Interviewer: The target is DksA, an RNA polymerase-binding transcription factor from Gammaproteobacteria: MNENQLKYFRKILETWKKKIDKKTNQQTVQIQNISENFPDPIDRAVQEEEFNLELRNRDRERKLIEKIDHTLHKIDLKKFGYCVNCKVEIGLRRLEANPIADLCIECKTMDEIREKQIKNHQK

The starting design is an 85-residue minibinder: PPLTRSGGKRRMRRILDRAKAAAADDPAKVRELEKLYEMALENFDVLVDAFLPPPNSDVISEEGAEPILEFIERFANLMRRVAAQ

In silico complex, binder last:
Amino acid sequence: MNENQLKYFRKILETWKKKIDKKTNQQTVQIQNISENFPDPIDRAVQEEEFNLELRNRDRERKLIEKIDHTLHKIDLKKFGYCVNCKVEIGLRRLEANPIADLCIECKTMDEIREKQIKNHQK
Amino acid sequence: PPLTRSGGKRRMRRILDRAKAAAADDPAKVRELEKLYEMALENFDVLVDAFLPPPNSDVISEEGAEPILEFIERFANLMRRVAAQ
């Protein structure tokens, strides 16, 4: 993979991270404001449910940020685009479809088959 | 109209169907297009999950609309290139 291809993927990932970071900062401010203003008991129950949903959204955002940072680190180390299991190249077409992929199609397929066989065997 | 998870998936499915129609005489290419679509859907769902507003809904946030539309456009360009090769 040449340096222009690495710059292409880095730009995509940095754009995603920047947009997620901006959203997370806005949500943190709103959560703090909700916590400080607990209205009557009915409004509190509604606000508590919204707060719990926001915490779950933040968990999903954090997990994606972690995958992006991990992938950006691989780009810096020239390890980007290799399967973490078998170390073969994932392929440019597949990486363009999913830049944060960490398994080649064969290892990903094997994991899916193994999961199905485990479920069927447990009957 | 605002971008939704389900609307984005319908658009990606239409992109797949057009690419498959363009490559219909080559079964190996059709299989490759389908595999790329499955990988792109997985990434699409992960990306959309990061941009759903609370409470969770199908509607993608304003901050997420641009990068998700850019992702769909890149997916469309990829599928056209693979179908034409």
């Amino acid at each position: 993979m040449n340096e222009n291809q690495l710059k292409y993927f880095r730009k995509i990932l940095e754009t995603w991270k920047k947009k997620i970071d901006k959203k997370t900062n806005q949500q943190t401010v709103q959560i703090q404001n909700i916590s400080e203003n607990f209205p009557d008991p009915i409004d509190r129950a509604v606000q508590e449910e919204e707060f719990n949903l926001e915490l779950r959204n933040r968990d999903r955002e954090r997990k994606l940020i972690e995958k992006i940072d991990h992938t950006l680190h691989k780009i810096d180390l020239k390890k980007f685009g290799y399967c973490v299991n078998c170390k073969v190249e994932i392929g440019l077409r597949r990486l363009e479809a999913n830049p944060i992929a960490d398994l080649c199609i064969e290892c990903k397929t094997m994991d899916e088959i193994r999961e199905k066989q485990i479920k069927n065997h447990q009957k | 109209p605002p971008l939704t998870r389900s609307g984005g998936k319908r658009r990606m499915r239409r992109i797949l169907d057009r690419a498959k129609a363009a490559a219909a005489d080559d079964p190996a290419k059709v299989r490759e297009l389908e595999k790329l679509y499955e990988m792109a859907l997985e990434n699409f769902d992960v990306l959309v999950d990061a941009f759903l507003p609370p409470p969770n809904s199908d509607v993608i946030s304003e901050e997420g609309a641009e990068p998700i539309l850019e992702f769909i456009e890149r997916f469309a360009n990829l599928m056209r290139r693979v179908a034409a090769q």

How does it sit?

Designer: Every structure and binding effect here is computed, not measured. The binder lays its second and third helices against a mostly helical surface. Its Leu47, Ala50 and Phe51 cover DksA's Trp16, Lys19, Ile20 and Lys23, while its Leu36, Met39 and Leu78 meet the stretch from DksA's Arg93 to Asn98. Mutations are always in the binder, and the partners they touch are in DksA.

Interviewer: We begin with p.Asn56Tyr + p.Glu63Tyr. What happens?

Designer: Loop residue Asn56 grazes Leu53, and Glu63 in helix 3 rests against Lys23. The variant is predicted to bind more weakly. Tyr56 finds no lasting partner and Tyr63 lies against Gln26 instead, so the rings seem to add little.

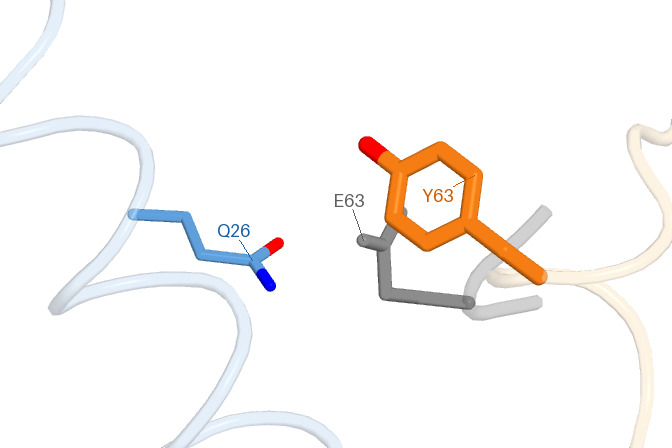
The p.Glu63Tyr site by DksA's Gln26, with the old binder laid onto the new pose, the old side chain gray, the new one orange and target residues blue. In every panel, a dashed line is a polar contact in that particular model; the text counts only contacts that most of the models share.

Interviewer: What about p.Ala50Met + p.Phe51Leu?

Designer: In helix 2, Ala50 touches Ile20 and Glu61 and hydrogen-bonds through its backbone to Lys23. Phe51 covers Lys19, Ile20 and Lys23. Predicted binding is greatly reduced, and the binder cannot be placed reliably. Methionine may overfill alanine's space, though either mutation could be responsible.

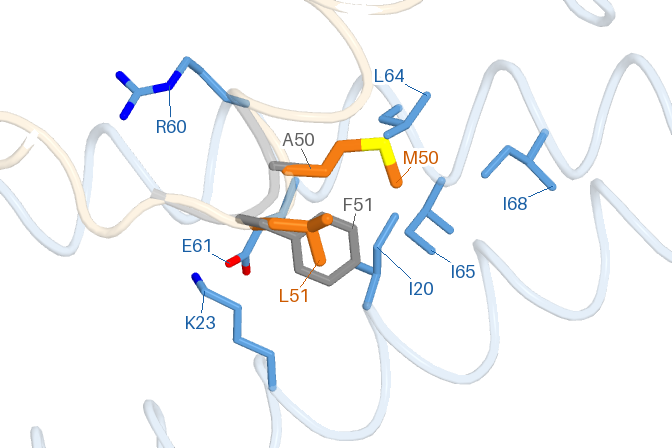
The p.Ala50Met + p.Phe51Leu variant laid onto the earlier pose, beside DksA's Ile20, Lys23, Glu61 and Leu64.

Interviewer: And p.Glu32Ser + p.Ala40Val?

Designer: Both are in helix 2, where Glu32 forms a salt bridge with Arg94 and Ala40 brushes Ala97. This is a poorer predicted binder. It adopts a different pose, with Ser32 skimming DksA's Phe38, Pro39 and Ile42, and Val40 against DksA's own Phe51. Lost charge or added bulk could disfavor the original arrangement.

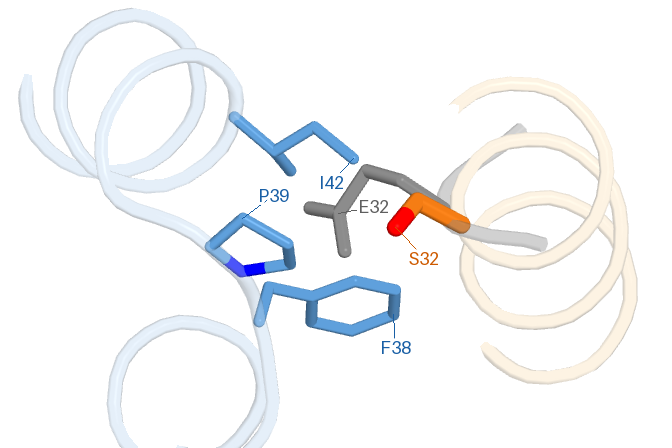
The p.Glu32Ser site near DksA's Phe38, Pro39 and Ile42, with the old binder laid onto the new pose.

Interviewer: What does p.Arg74Ile do?

Designer: Arg74, in helix 3, leans on Ile12. The mutation is predicted to be deleterious. Isoleucine still touches Ile12, and the binder's Phe71 gains Ala97, but its Glu32 trades the Arg94 salt bridge for contact with Arg93. Arginine's longer reach may suit this spot better.

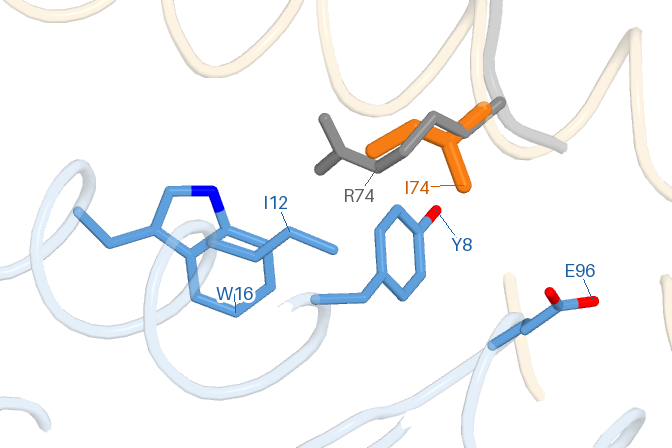
The p.Arg74Ile site with DksA's Tyr8, Ile12, Trp16 and Glu96.

Interviewer: And p.Arg74Ser, at the same position?

Designer: Again the arginine starts against Ile12. This variant is far less likely to bind, by the model, and has no dependable pose. Serine offers even less nonpolar surface than isoleucine, which suggests that arginine's carbon chain supplies useful packing.

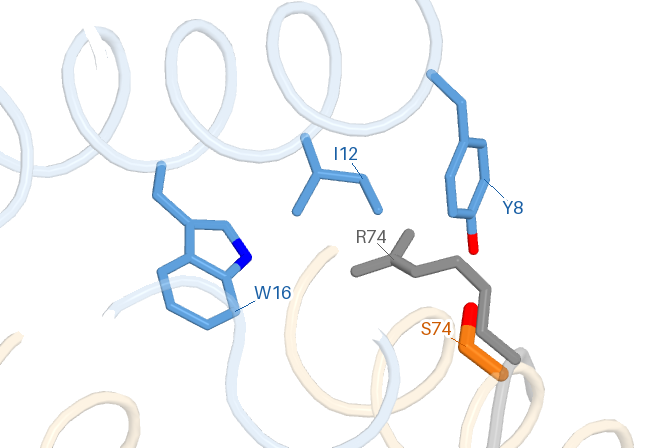
The p.Arg74Ser site with DksA's Tyr8, Ile12 and Trp16.

Interviewer: How does p.Ala40Leu + p.Glu63Phe fare?

Designer: Ala40 lies just within reach of Ala97, and Glu63 sits on Lys23. The pair is predicted to be strongly deleterious. No convincing complex emerges. Both side chains grow, so crowding is plausible, but this round cannot say where.

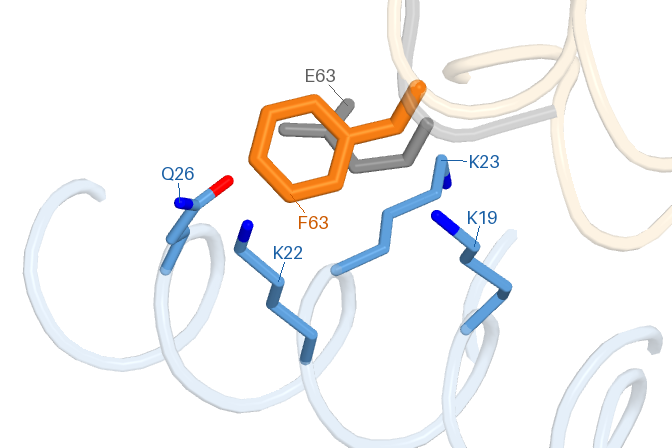
The p.Glu63Phe site laid onto the earlier pose, near DksA's Lys19, Lys22, Lys23 and Gln26.

Interviewer: What comes of p.Asp49His + p.Phe51Tyr?

Designer: Asp49, in helix 2, lies against Arg60 and makes a backbone hydrogen bond to it, while Phe51 covers Lys19, Ile20 and Lys23. The variant is predicted to bind much more weakly, and its placement is uncertain. Removing an acid beside arginine could be costly, as could burying a hydroxyl.

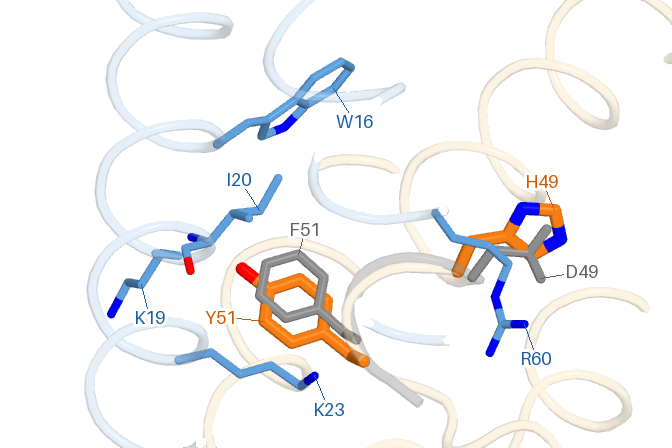
The p.Asp49His + p.Phe51Tyr variant laid onto the earlier pose, with DksA's Trp16, Lys19, Ile20, Lys23 and Arg60.

Interviewer: And p.Glu63Ile + p.Val82Trp?

Designer: These lie toward opposite ends of helix 3, Glu63 on Lys23 and Val82 on Arg93. The result is a far poorer predicted binder. Without a trustworthy pose, contacts cannot explain it, though tryptophan may be too large for valine's place.

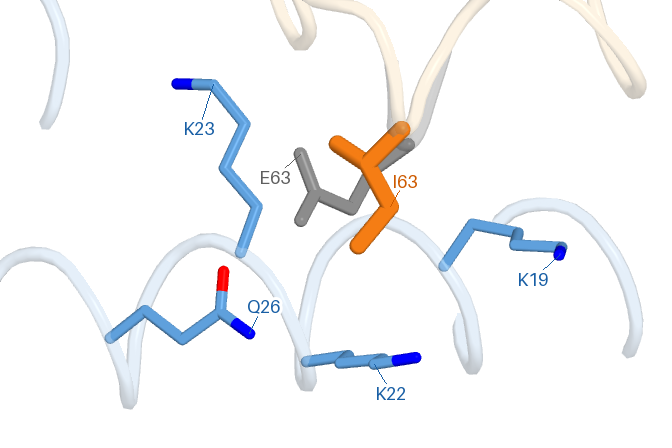
The p.Glu63Ile site laid onto the earlier pose, near DksA's Lys19, Lys22, Lys23 and Gln26.

Interviewer: What about p.Glu38Asn + p.Met39Asp?

Designer: In helix 2, Glu38 has no regular partner, and Met39 lies against Arg94 and Asn98. Predicted binding is improved, so this replaces the starting design as the template. Asn38 stays free, while Asp39 forms a salt bridge with Arg94. The binder's Glu32 moves from Arg94 to Arg93, and its Glu63 gains a hydrogen bond to Gln26. An extra acid beside two arginines is a plausible reason, although the mutations are not tested separately.

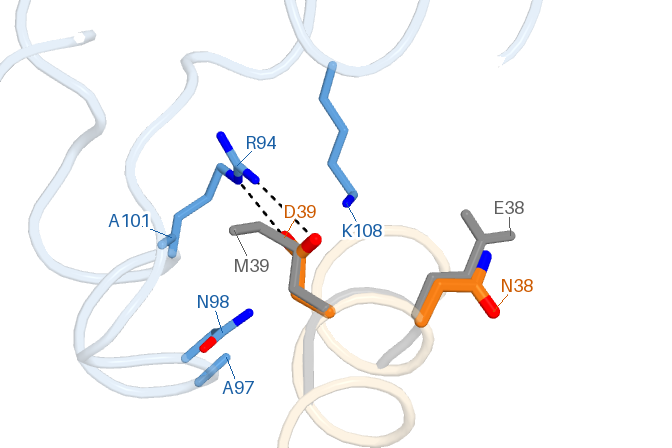
The p.Glu38Asn + p.Met39Asp sites with DksA's Arg94, Ala97, Asn98 and Lys108.

Interviewer: How does p.Lys35Leu + p.Val46Leu do?

Designer: Both are in helix 2. Lys35, originally near the like-charged Arg94, has no stable contact in this template, and Val46 touches Leu64. The variant is predicted to bind more tightly and becomes the template. Leu35 reaches Ile105, Leu46 lies along Lys67, and the binder's Ala50 picks up Leu64. Either leucine may help by extending the nonpolar contact.

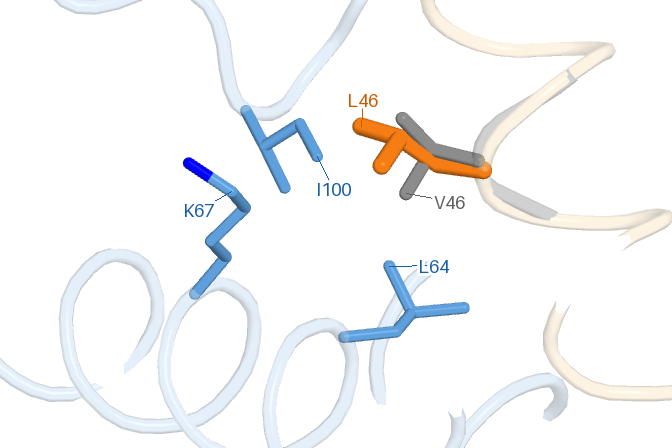
The p.Val46Leu site with DksA's Leu64, Lys67 and Ile100.

Interviewer: What does p.Ala40Leu do alone?

Designer: Ala40 still only brushes Ala97. Predicted binding is sharply reduced, with no reliable pose. Leucine alone is thus enough to do the damage, and both earlier enlargements here point the same way. Light contact apparently need not mean spare room.

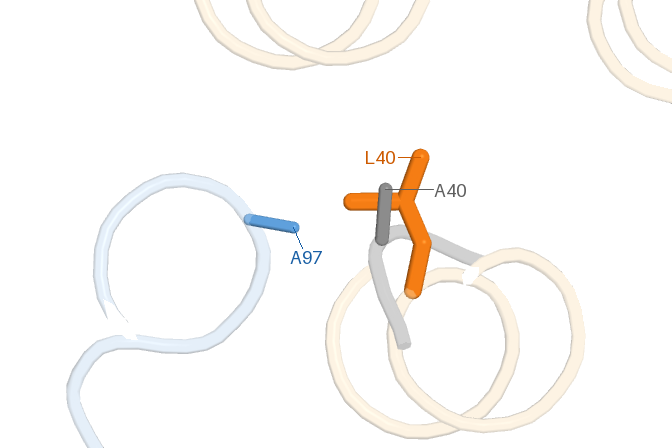
The p.Ala40Leu site beside DksA's Ala97.

Interviewer: And p.Pro55Glu?

Designer: Pro55, in the loop after helix 2, rests on Leu53. The mutation is predicted to be beneficial and joins the template. Glu55 only grazes Leu53, so its own contacts do not explain the gain. The binder's Leu52 gains a backbone hydrogen bond to Lys23, while its Ala50 loses Glu61. Removing proline's rigid ring may let the loop settle differently.

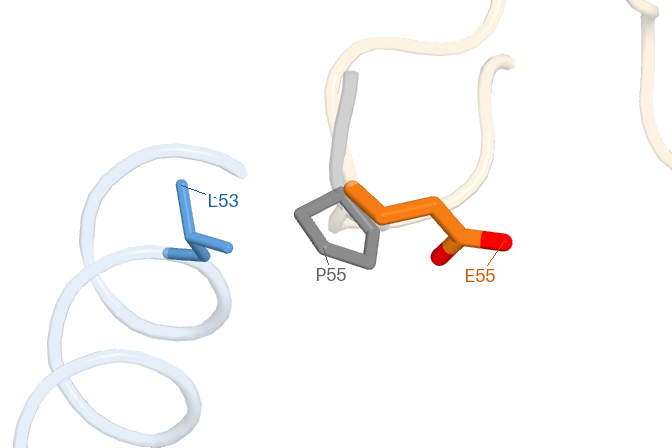
The p.Pro55Glu site beside DksA's Leu53.

Interviewer: What happens with p.Asn56Val + p.Leu78Val?

Designer: Asn56 now skims Arg60, and Leu78 in helix 3 nestles among Arg93, Glu96 and Ala97. The variant is much less likely to bind, by the model. Val56 brushes Leu53, and Val78 no longer reaches Ala97. Elsewhere, the binder's Asn43 loses Trp16 and its Leu52 loses the hydrogen bond, although its Asp39 bonds to Asn98 and its Glu55 pairs with Arg60. Looser packing may outweigh those polar gains.

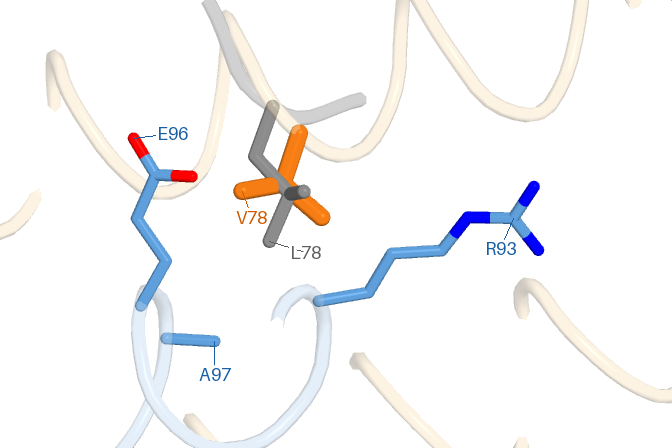
The p.Leu78Val site with DksA's Arg93, Glu96 and Ala97.

Interviewer: How about p.Phe51Ala?

Designer: In this template Phe51 covers Lys19 and Ile20. Predicted binding is reduced. Ala51 scarcely reaches Lys23, the binder's Leu46 shifts from Lys67 to Ile100, and its Ala50 and Glu63 lose Leu64 and Lys23 respectively. The ring probably both fills space and helps seat its neighbors.

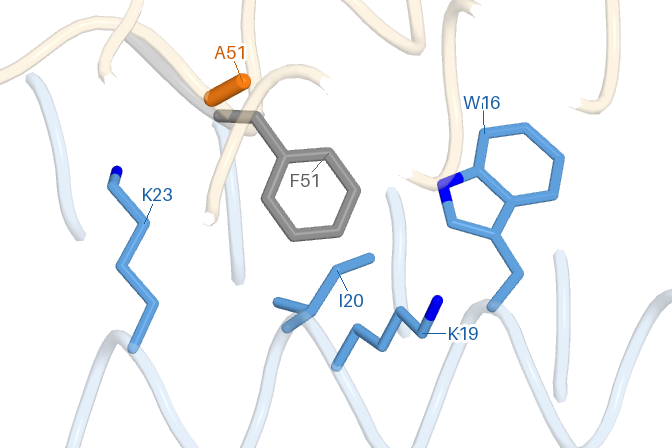
The p.Phe51Ala site with DksA's Trp16, Lys19, Ile20 and Lys23.

Interviewer: And p.Ala50Val + p.Arg74Tyr?

Designer: Ala50 touches Ile20 and Leu64, with its backbone bonded to Lys23, and Arg74 leans on Ile12. This is a much poorer predicted binder. Yet Val50 keeps those contacts and adds packing against Lys23, Arg60 and Glu61, while Tyr74 keeps Ile12 and hydrogen-bonds to Tyr8 and the Glu96 backbone. The binder's Leu46, Asp49 and Leu52 each lose a contact, so added bulk may displace neighbors, but the contacts give no clear explanation.

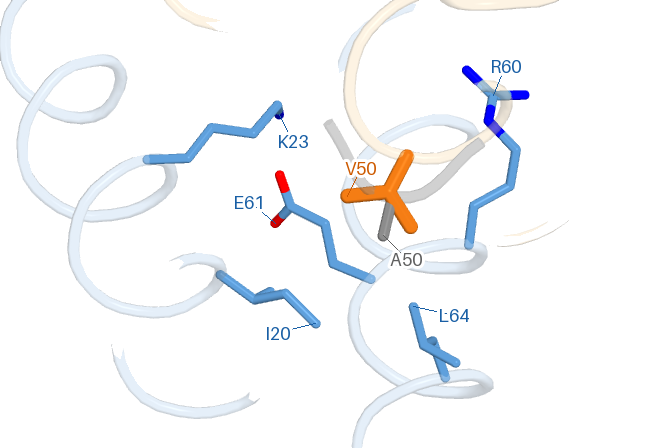
The p.Ala50Val site with DksA's Ile20, Lys23, Arg60, Glu61 and Leu64.

Interviewer: What comes of p.Leu46Tyr + p.Glu63Leu?

Designer: Leu46 lies along DksA's Lys63 and Lys67. The binder's Glu63 touches Lys22 and Lys23 and hydrogen-bonds to Gln26. Predicted binding is essentially unchanged, so the template stays. Tyr46 meets Lys67 and Ile100, while Leu63 keeps Lys22 and Lys23 without the hydrogen bond. Both sites may be tolerant, or the effects may cancel.

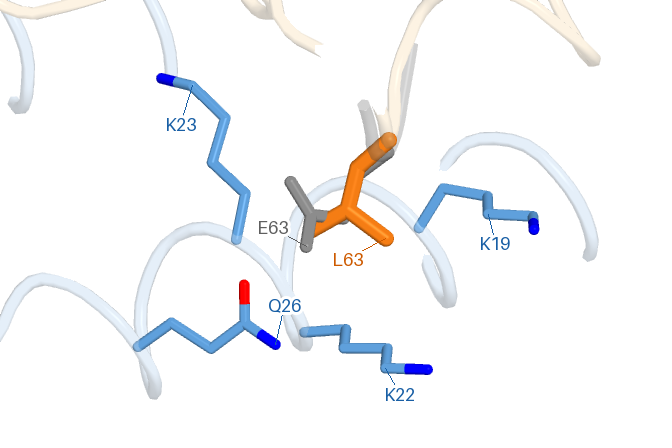
The p.Glu63Leu site with DksA's Lys19, Lys22, Lys23 and Gln26.

Interviewer: Which design is best overall?

Designer: The one carrying p.Lys35Leu + p.Glu38Asn + p.Met39Asp + p.Val46Leu + p.Pro55Glu. Its interface is confidently modelled, and it is a far better predicted binder than the start: PPLTRSGGKRRMRRILDRAKAAAADDPAKVRELELLYNDALENFDLLVDAFLPPENSDVISEEGAEPILEFIERFANLMRRVAAQ

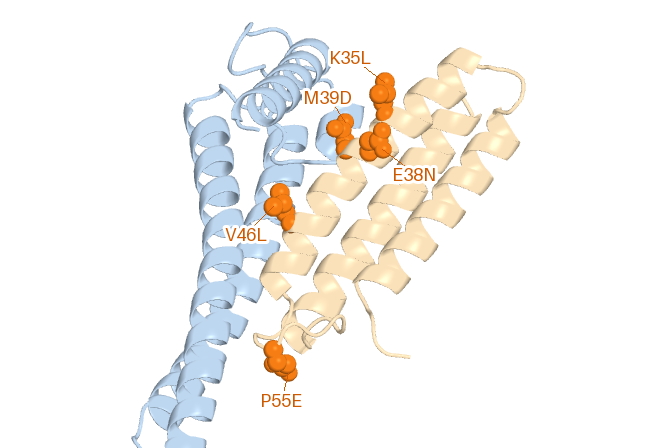
The whole final complex, with DksA pale blue, the binder pale orange and side chains that differ from the start as orange spheres.

Interviewer: So what does DksA want from a binder?

Designer: The predictions favor nonpolar packing bordered by complementary charges. The binder's Leu47 and Phe71 meet DksA's Trp16, its Ala50 and Phe51 cover Ile20, and its Leu36, Leu78 and Val82 gather around Arg93. Acids at binder positions 32, 39, 42 and 66 pair with DksA's Arg93, Arg94, Lys108 and Lys19, and the binder's Arg81 pairs with Glu96.

On the binder, they also favor alanine at 40, phenylalanine at 51, arginine at 74 and glutamate over proline at 55. Paired mutations suggest, less firmly, leucines at 35, 46 and 78, aspartate at 39 and alanine at 50. They disfavor extra bulk at 40 and probably 50, and shorter side chains at 51, 74 and probably 78, even when new contacts appear in exchange.